Mutations in a nanobody against a putative pre-16S rRNA nuclease, step by step

The target is the putative pre-16S rRNA nuclease from Erysipelotrichales, possibly one domain of it: MARIIGLDLGSVTCGVAISDATGLVARTLKTIRFPSEDYDICFDEVLDLLEKNQVKKVVLGLPKHMNGDIGTRAEISIQFAEELKKEGYDVTLWDERLTTVSATRILLEGDVSRKKRKKIIDQLAAVEILQGYLDQQNGGV
The binder is a nanobody, numbered sequentially along the chain shown, and it starts as: DVQLQESGGGLVQAGGSLRLSCAASGSISDFLFLGWWRQAPGKEREFVARIHILGGIVLADSVKGRFTISIDSAENTLALQMNRLKPEDTAVYYCFAQTSDAYWGQGTQVTVSS

Predicted starting complex, target first:
Amino acid sequence: MARIIGLDLGSVTCGVAISDATGLVARTLKTIRFPSEDYDICFDEVLDLLEKNQVKKVVLGLPKHMNGDIGTRAEISIQFAEELKKEGYDVTLWDERLTTVSATRILLEGDVSRKKRKKIIDQLAAVEILQGYLDQQNGGV
Amino acid sequence: DVQLQESGGGLVQAGGSLRLSCAASGSISDFLFLGWWRQAPGKEREFVARIHILGGIVLADSVKGRFTISIDSAENTLALQMNRLKPEDTAVYYCFAQTSDAYWGQGTQVTVSS
């Protein structure tokens, strides 16, 4: 079963998720920490993880925000994906807004509950990205 | 260390309904995803339904319109309401919870007779 790695590329961290042996479920593999915006360091660590885990398929999240600096963040992710493709990997860019944002209307109210949920989402963004992709590939059986 | 326990499985005639429940150790509202998978004899495990911590729901095409997934915060349980059951829904149903890792229940048998 070929595994898939999901990436949540930030400016100081990159969340890494990997599919399990069934190819149906995502889990956390690692959080890469690197000097602010030093994407060459991040890229080298991602390549090492891809080789170590024998992964050929990568799912890379696209930033969700629209106003302000949209082009800069999305362009960084696109450039990162193109460099991975040059190394021989099959890369899909994934817009999380298409699955998660449209379904956020039912929320538990309260400051503590909202903060806890945001923390979980921030910590597990790579899992969310990869799981959304896996569901699309496997959910319409 | 998350432990999940399913209940509510059983034998039902086609067209009937069942409600599955899954109790979790710890707060069920703290998982990124909660859901249900199923495995029929001789087949691969397949996705049934999932609910996101923000309330987003995804259902497999084969169960849309018939199954409803929900969280009961007061009972600290995940539920799957299964209506208009078909023989093809016969399977072991597994509760699933996901954080940095994935956790599975032991499964509960659902059998739909024609």
All the structures here are predicted, and every change in binding comes from a computational model judging those predicted interfaces, not from an experiment.

Step 1 makes the mutation H52N in CDR2. Predicted affinity is about the same, so the starting design remains the running best. H52 packs on the target's I121 and E128 and hydrogen-bonds to E128. N52 keeps that hydrogen bond and packs on L124 instead. The whole pose shifts a little, with contacts gained and lost around it. Both side chains are polar and can hydrogen-bond to an acid, which may be why the exchange is neutral.

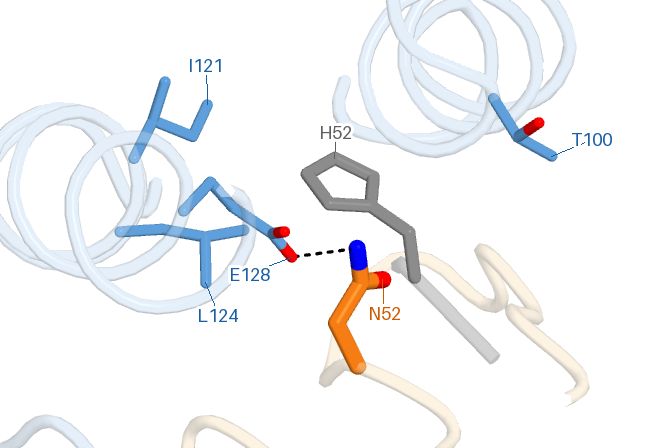
Close-up of H52N, with the old side chain in gray, the new one in orange and the target's T100, I121, L124 and E128 in blue. Dashes in these pictures mark polar contacts in a single prediction; the text goes by what most predictions agree on, which may be fewer bonds.

Step 2 is T99G, in CDR3. The predicted effect is positive, and G99 enters the running best. The contacts don't explain the gain: T99 only grazes the target's L124 and V127, and so does G99. What changes is that a branched side chain disappears, so the loop may simply settle better without that bulk.

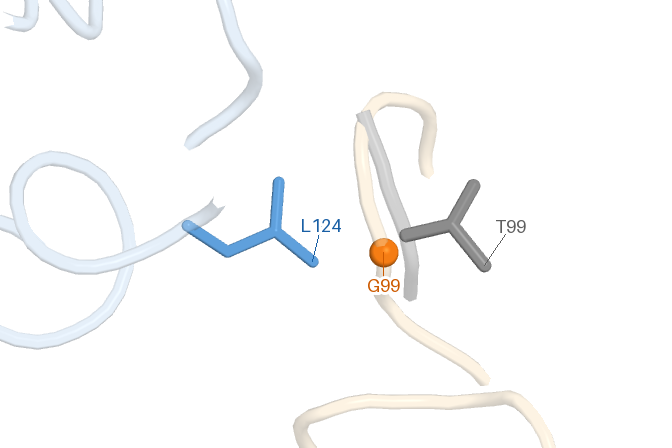
Close-up of T99G beside the target's L124.

Step 3 joins H52N + Q98T, bringing back the CDR2 mutation from step 1 alongside a new one in CDR3. Computed binding goes up by a large margin, and both mutations are carried forward. Q98 packs on the target's V25, V127 and Q131, and its side chain hydrogen-bonds to Q131 and to the backbone of A26. The shorter T98 keeps only the bond to the A26 backbone. N52 again bonds to E128 and packs on L124, while binder R50 gains a salt bridge with E128 as the pose shifts. H52N is neutral alone in the starting design, which points towards Q98T, but the pair is not separated here, so the credit stays shared.

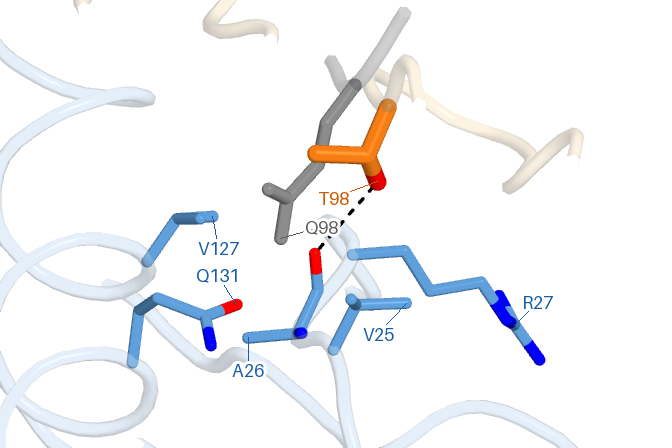
Close-up of Q98T with the target's V25, A26, R27, V127 and Q131.

Step 4 tries L54Y + T98V, one mutation in CDR2 and one in CDR3. Together they are predicted to destabilize the complex strongly, and the running best stands. Y54 touches more of the target than L54 does, adding I106 and I120 to I121 and L124. V98 packs on V25 and R27 but gives up the hydrogen bond to the A26 backbone. Valine is close to threonine in size but has no polar group in its side chain, so that lost bond is a likely part of the penalty; how much Y54 adds is unknown.

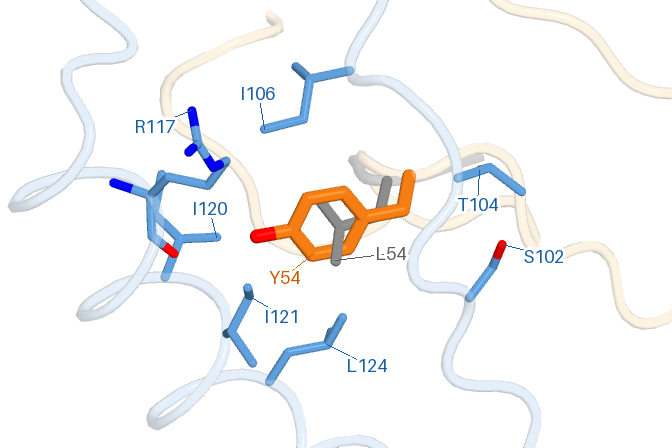
Close-up of L54Y with the target's S102, T104, I106, R117, I120, I121 and L124.

In step 5 the mutation is D101G, in CDR3. Predicted affinity hardly moves, and the running best keeps D101. Both residues make only light contact with the target's R27, and nearby T98 gains some packing on V25. The acid has no salt bridge with R27 to lose, which fits the flat result.

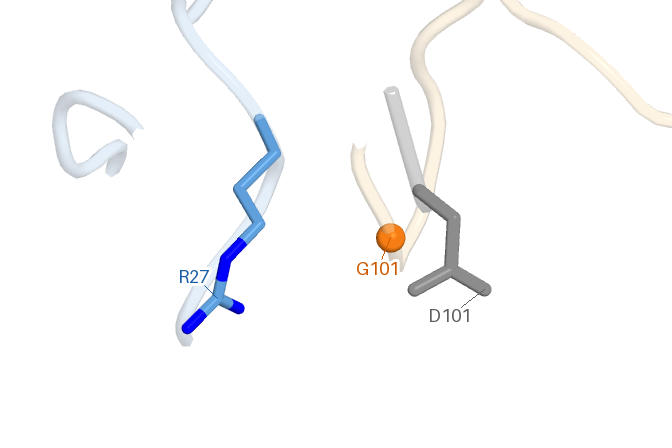
Close-up of D101G with the target's R27.

Step 6 combines F33I in CDR1 with T98Q in CDR3. The pair is predicted to diminish binding, and neither is kept. I33 still packs on the target's L124, V127 and Q131, and adds E128. Q98 keeps the bond to the A26 backbone and regains one to Q131, yet the prediction is worse. A backbone hydrogen bond between binder D61 and the target's G140 also disappears. Extra contacts do not pay here, and the two mutations cannot be told apart.

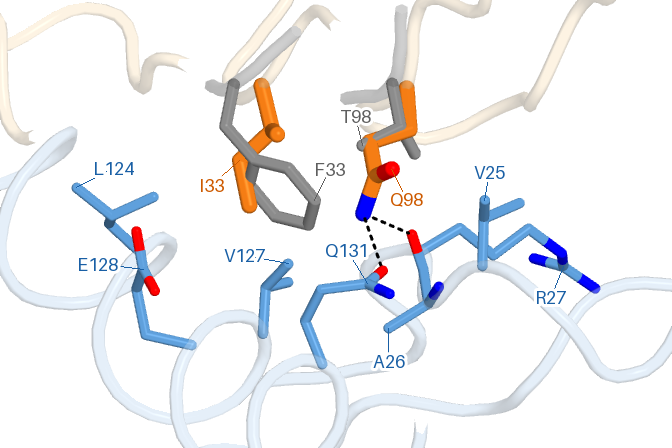
Close-up of F33I + T98Q with the target's V25, A26, R27, L124, V127, E128 and Q131.

Step 7, S100Q, lengthens a polar side chain in CDR3. There is no real change in computed binding, so S100 stays. Serine and glutamine alike only brush the target's R27 and T28, and binder L54 loses its packing on I121. The longer side chain finds no new partner, which may be why it brings no benefit.

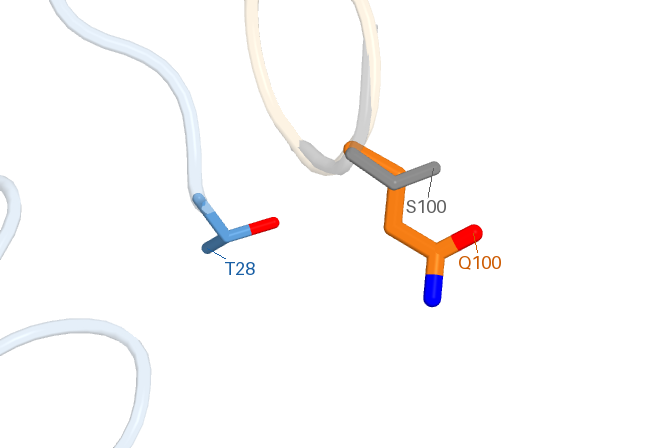
Close-up of S100Q with the target's T28.

Step 8 turns to the end of CDR2 with I57T. The prediction is again level, and the running best is untouched. I57 lies at the margin, lightly touching the target's T100, V101 and S102, and T57 reaches only T100. With so little contact to begin with, a change of polarity probably matters little.

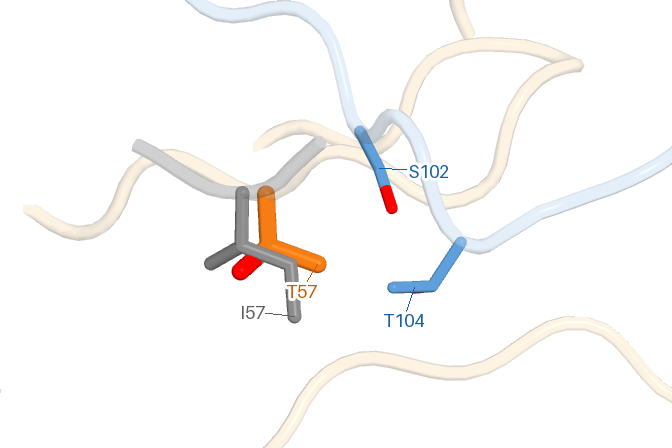
Close-up of I57T with the target's S102 and T104.

Step 9 is F33L, in CDR1, this time on its own. It is predicted to boost binding, and L33 joins the running best. L33 packs on the same target residues as F33: L124, V127 and Q131. Elsewhere T98 gains packing on A26, while L54 loses I121. The contact list barely accounts for the gain; a smaller, flexible greasy side chain may suit this patch better than an aromatic ring.

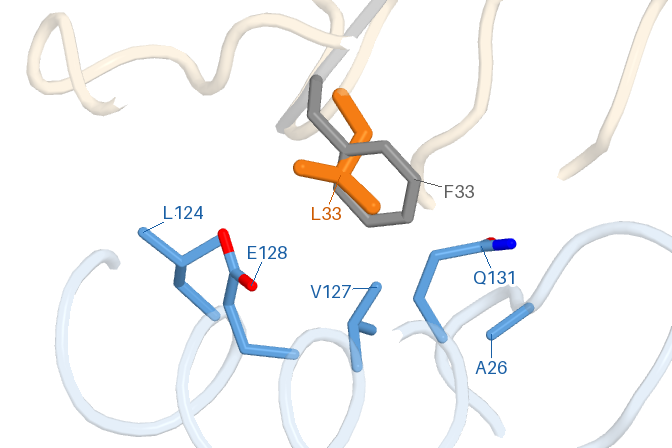
Close-up of F33L with the target's A26, L124, V127, E128 and Q131.

Step 10 places an acid in CDR3 with T98E. The predicted effect is strongly negative, and T98 is retained. T98 hydrogen-bonds to the backbone of A26 and packs on that residue; E98 keeps the packing but loses the bond. A larger, charged side chain probably pays a cost for being buried here without a partner.

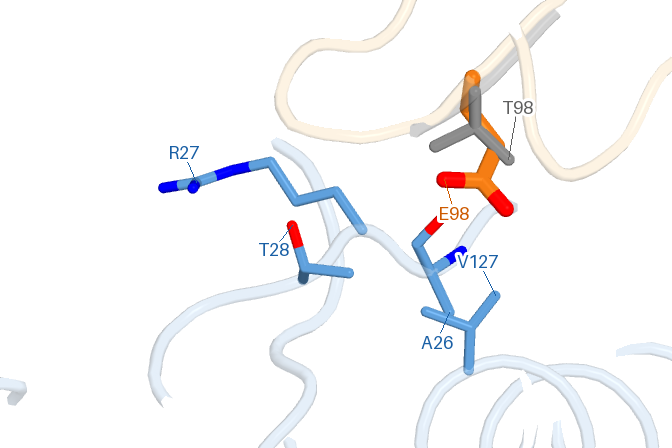
Close-up of T98E with the target's A26, R27, T28 and V127.

Step 11 introduces two tryptophans, N52W in CDR2 and F96W in CDR3. Computed binding goes down sharply, and the running best does not change. W52 packs on the target's L124, V127 and E128 but no longer hydrogen-bonds to E128. W96 stays against V25, as F96 does. Binder L54 also loses its contact with L124, and D61 its backbone bond with G140. The added bulk may be disturbing the neighbours, though which tryptophan does more harm is not resolved.

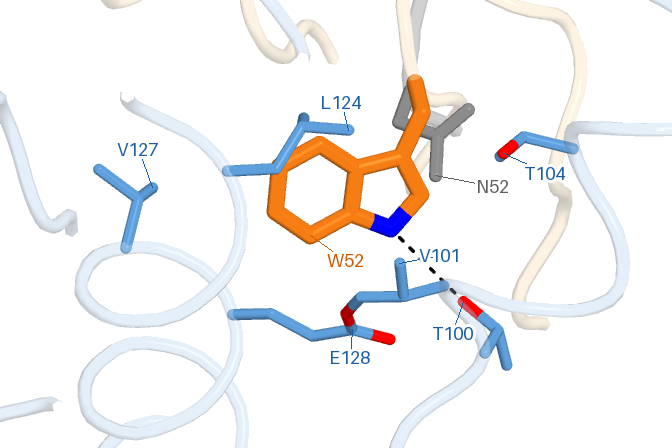
Close-up of N52W with the target's T100, V101, T104, L124, V127 and E128.

Step 12 tests the same CDR3 position alone, with F96Y. Predicted affinity is about equal, and F96 stays in place. Y96 packs on the target's V25 just as phenylalanine does. There is some reshuffling around N52 and L54, with no net effect. Tyrosine keeps the aromatic ring, which is probably what counts against V25.

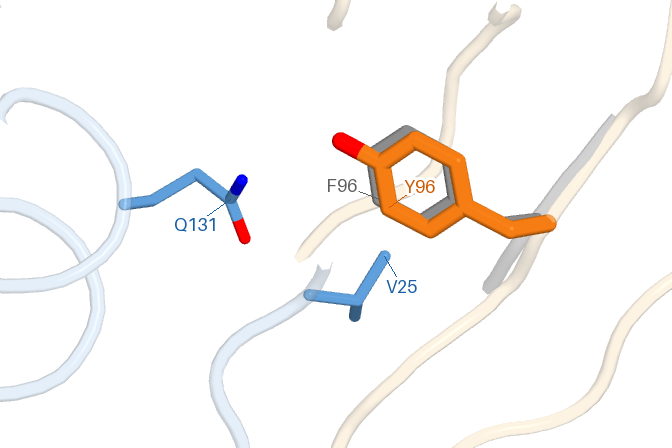
Close-up of F96Y with the target's V25 and Q131.

Step 13 adds two positive charges to CDR2, N52K + G56K. The pair is predicted to weaken the complex badly, and both are dropped. K52 forms a salt bridge with the target's E128, but R50 loses its own salt bridge with that same residue. K56 has no steady contact, and the backbone bond between binder F47 and the target's N138 is lost. One inference is that the new lysine competes with R50 for E128, so the added charge buys little.

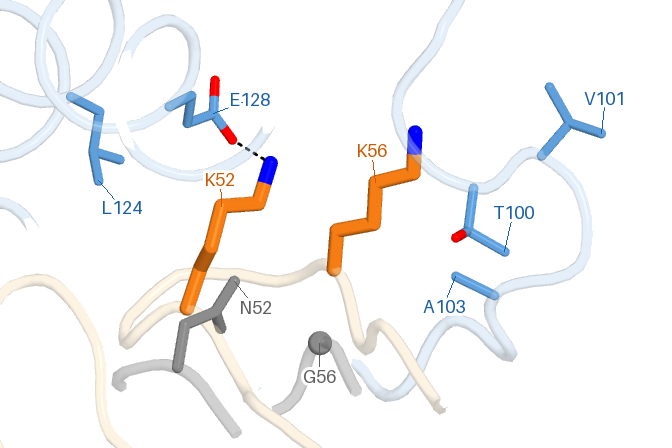
Close-up of N52K + G56K with the target's T100, V101, A103, L124 and E128.

Step 14 revisits CDR3 with G99S. The prediction comes out level, and G99 remains. Residue 99 holds the target's T28 through its own backbone, and those hydrogen bonds are the same with serine. Because the side chain takes no part in them, a small one can plausibly be added at no cost.

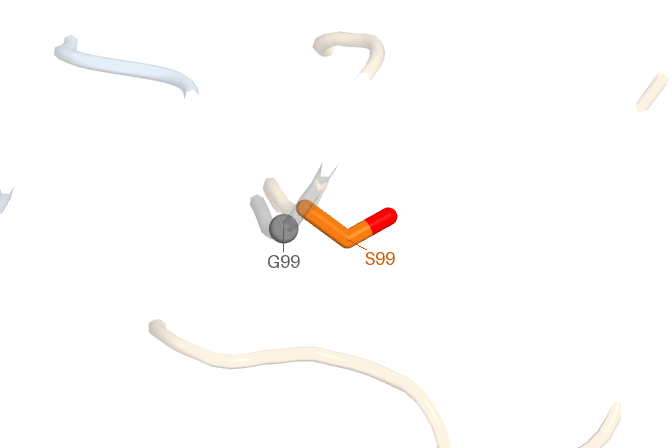
Close-up of G99S, where no target residue is close enough to be drawn.

Step 15 repeats G99S together with I57V in CDR2. Once more computed binding is essentially unchanged, and the running best holds. S99 keeps the backbone bonds to the target's T28, and V57 only skims T100. Valine is another greasy side chain at a place with almost nothing to grip, consistent with the lack of effect.

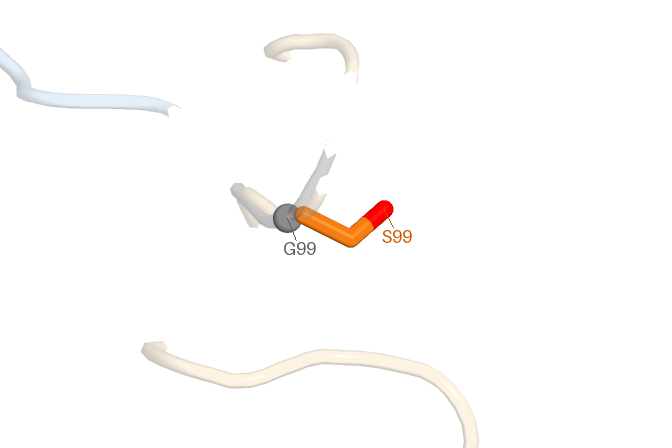
Close-up of G99S from the I57V + G99S pair, where no target residue is close enough to be drawn.

Step 16 pairs R50T in CDR2 with S100K in CDR3. Predicted affinity is lower, and neither mutation is adopted. R50 makes salt bridges with the target's E128 and D135 and packs on Q131; T50 has no steady contact at all. K100 merely brushes R27 and T28, much as S100 does. Losing a positive charge that faces two acids is the likeliest reason, although a lysine near R27 could contribute.

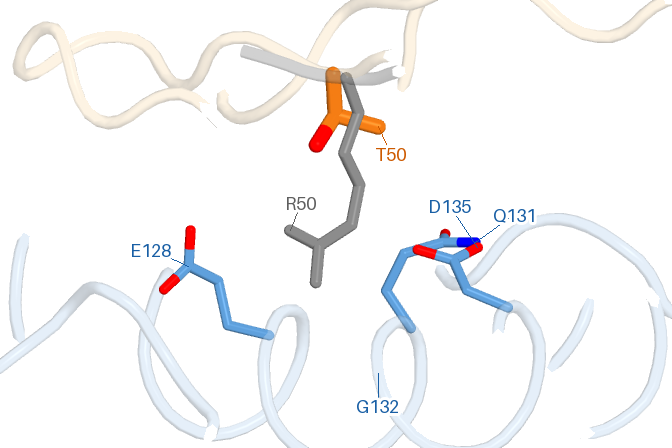
Close-up of R50T with the target's E128, Q131, G132 and D135.

Step 17 puts an aromatic ring in CDR3 with T98Y. The mutation is predicted to destabilize the complex severely, and T98 stays. T98 bonds to the A26 backbone and packs on A26, whereas for Y98 the model does not settle on a reliable placement, so its contacts cannot be read. The simplest inference is that tyrosine is too large for this spot.

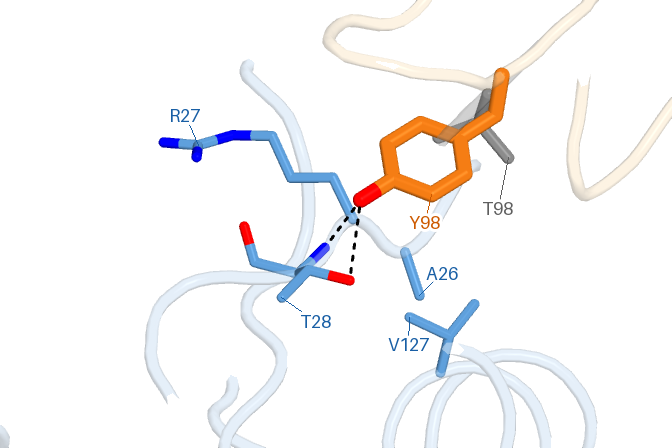
Close-up of T98Y with the target's A26, R27, T28 and V127.

Step 18 is I57M, in CDR2. Predicted affinity stays about where it was, and so does the running best. I57 has no steady contact with the target in this design, and M57 just grazes T100, too little to expect much from.

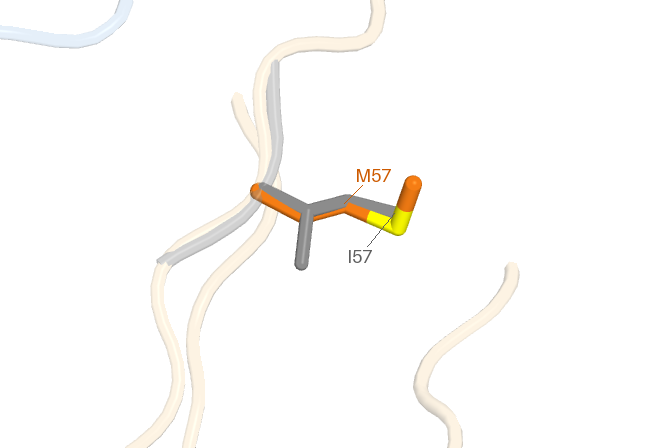
Close-up of I57M, where no target residue is close enough to be drawn.

The overall best is therefore the design reached at step 9, carrying F33L, H52N, Q98T and T99G, with predicted affinity far higher than at the start: DVQLQESGGGLVQAGGSLRLSCAASGSISDFLLLGWWRQAPGKEREFVARINILGGIVLADSVKGRFTISIDSAENTLALQMNRLKPEDTAVYYCFATGSDAYWGQGTQVTVSS

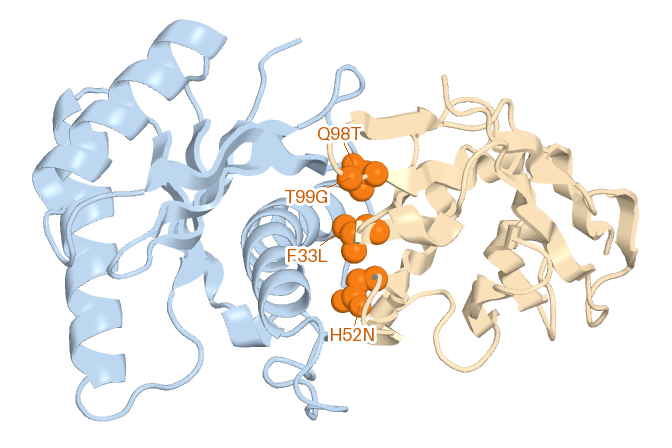
The whole final complex, with the target in pale blue, the binder in pale orange and the side chains that differ from the start as orange spheres.

For this target, the predictions favor a compact, polar residue at 98 above all. Threonine bonds to the backbone of A26; glutamate and tyrosine are each much worse alone, and valine and glutamine fare poorly in pairs. Residue 99 should be small, glycine or serine, since its backbone holds T28. At 33, leucine is preferred to phenylalanine against L124, V127 and Q131, while isoleucine is tested only alongside T98Q. R50 appears valuable for its charge facing E128 and D135, though its loss is seen only together with S100K. At 52, a modest polar side chain that bonds to E128 works, and the pairs containing tryptophan or lysine there do badly. An aromatic ring at 96 suits V25, with phenylalanine and tyrosine equivalent and tryptophan doubtful. L54 packs on I106 and L124 and is best left alone, as its one replacement comes in a poor pair. Framework residues W37, F47 and W104 also pack on the target but are never varied. Positions 57, 100 and 101 tolerate the single changes tried and offer little to gain. The thing to avoid is adding bulk or charge just to collect contacts: several mutations here do so and are still predicted to bind worse.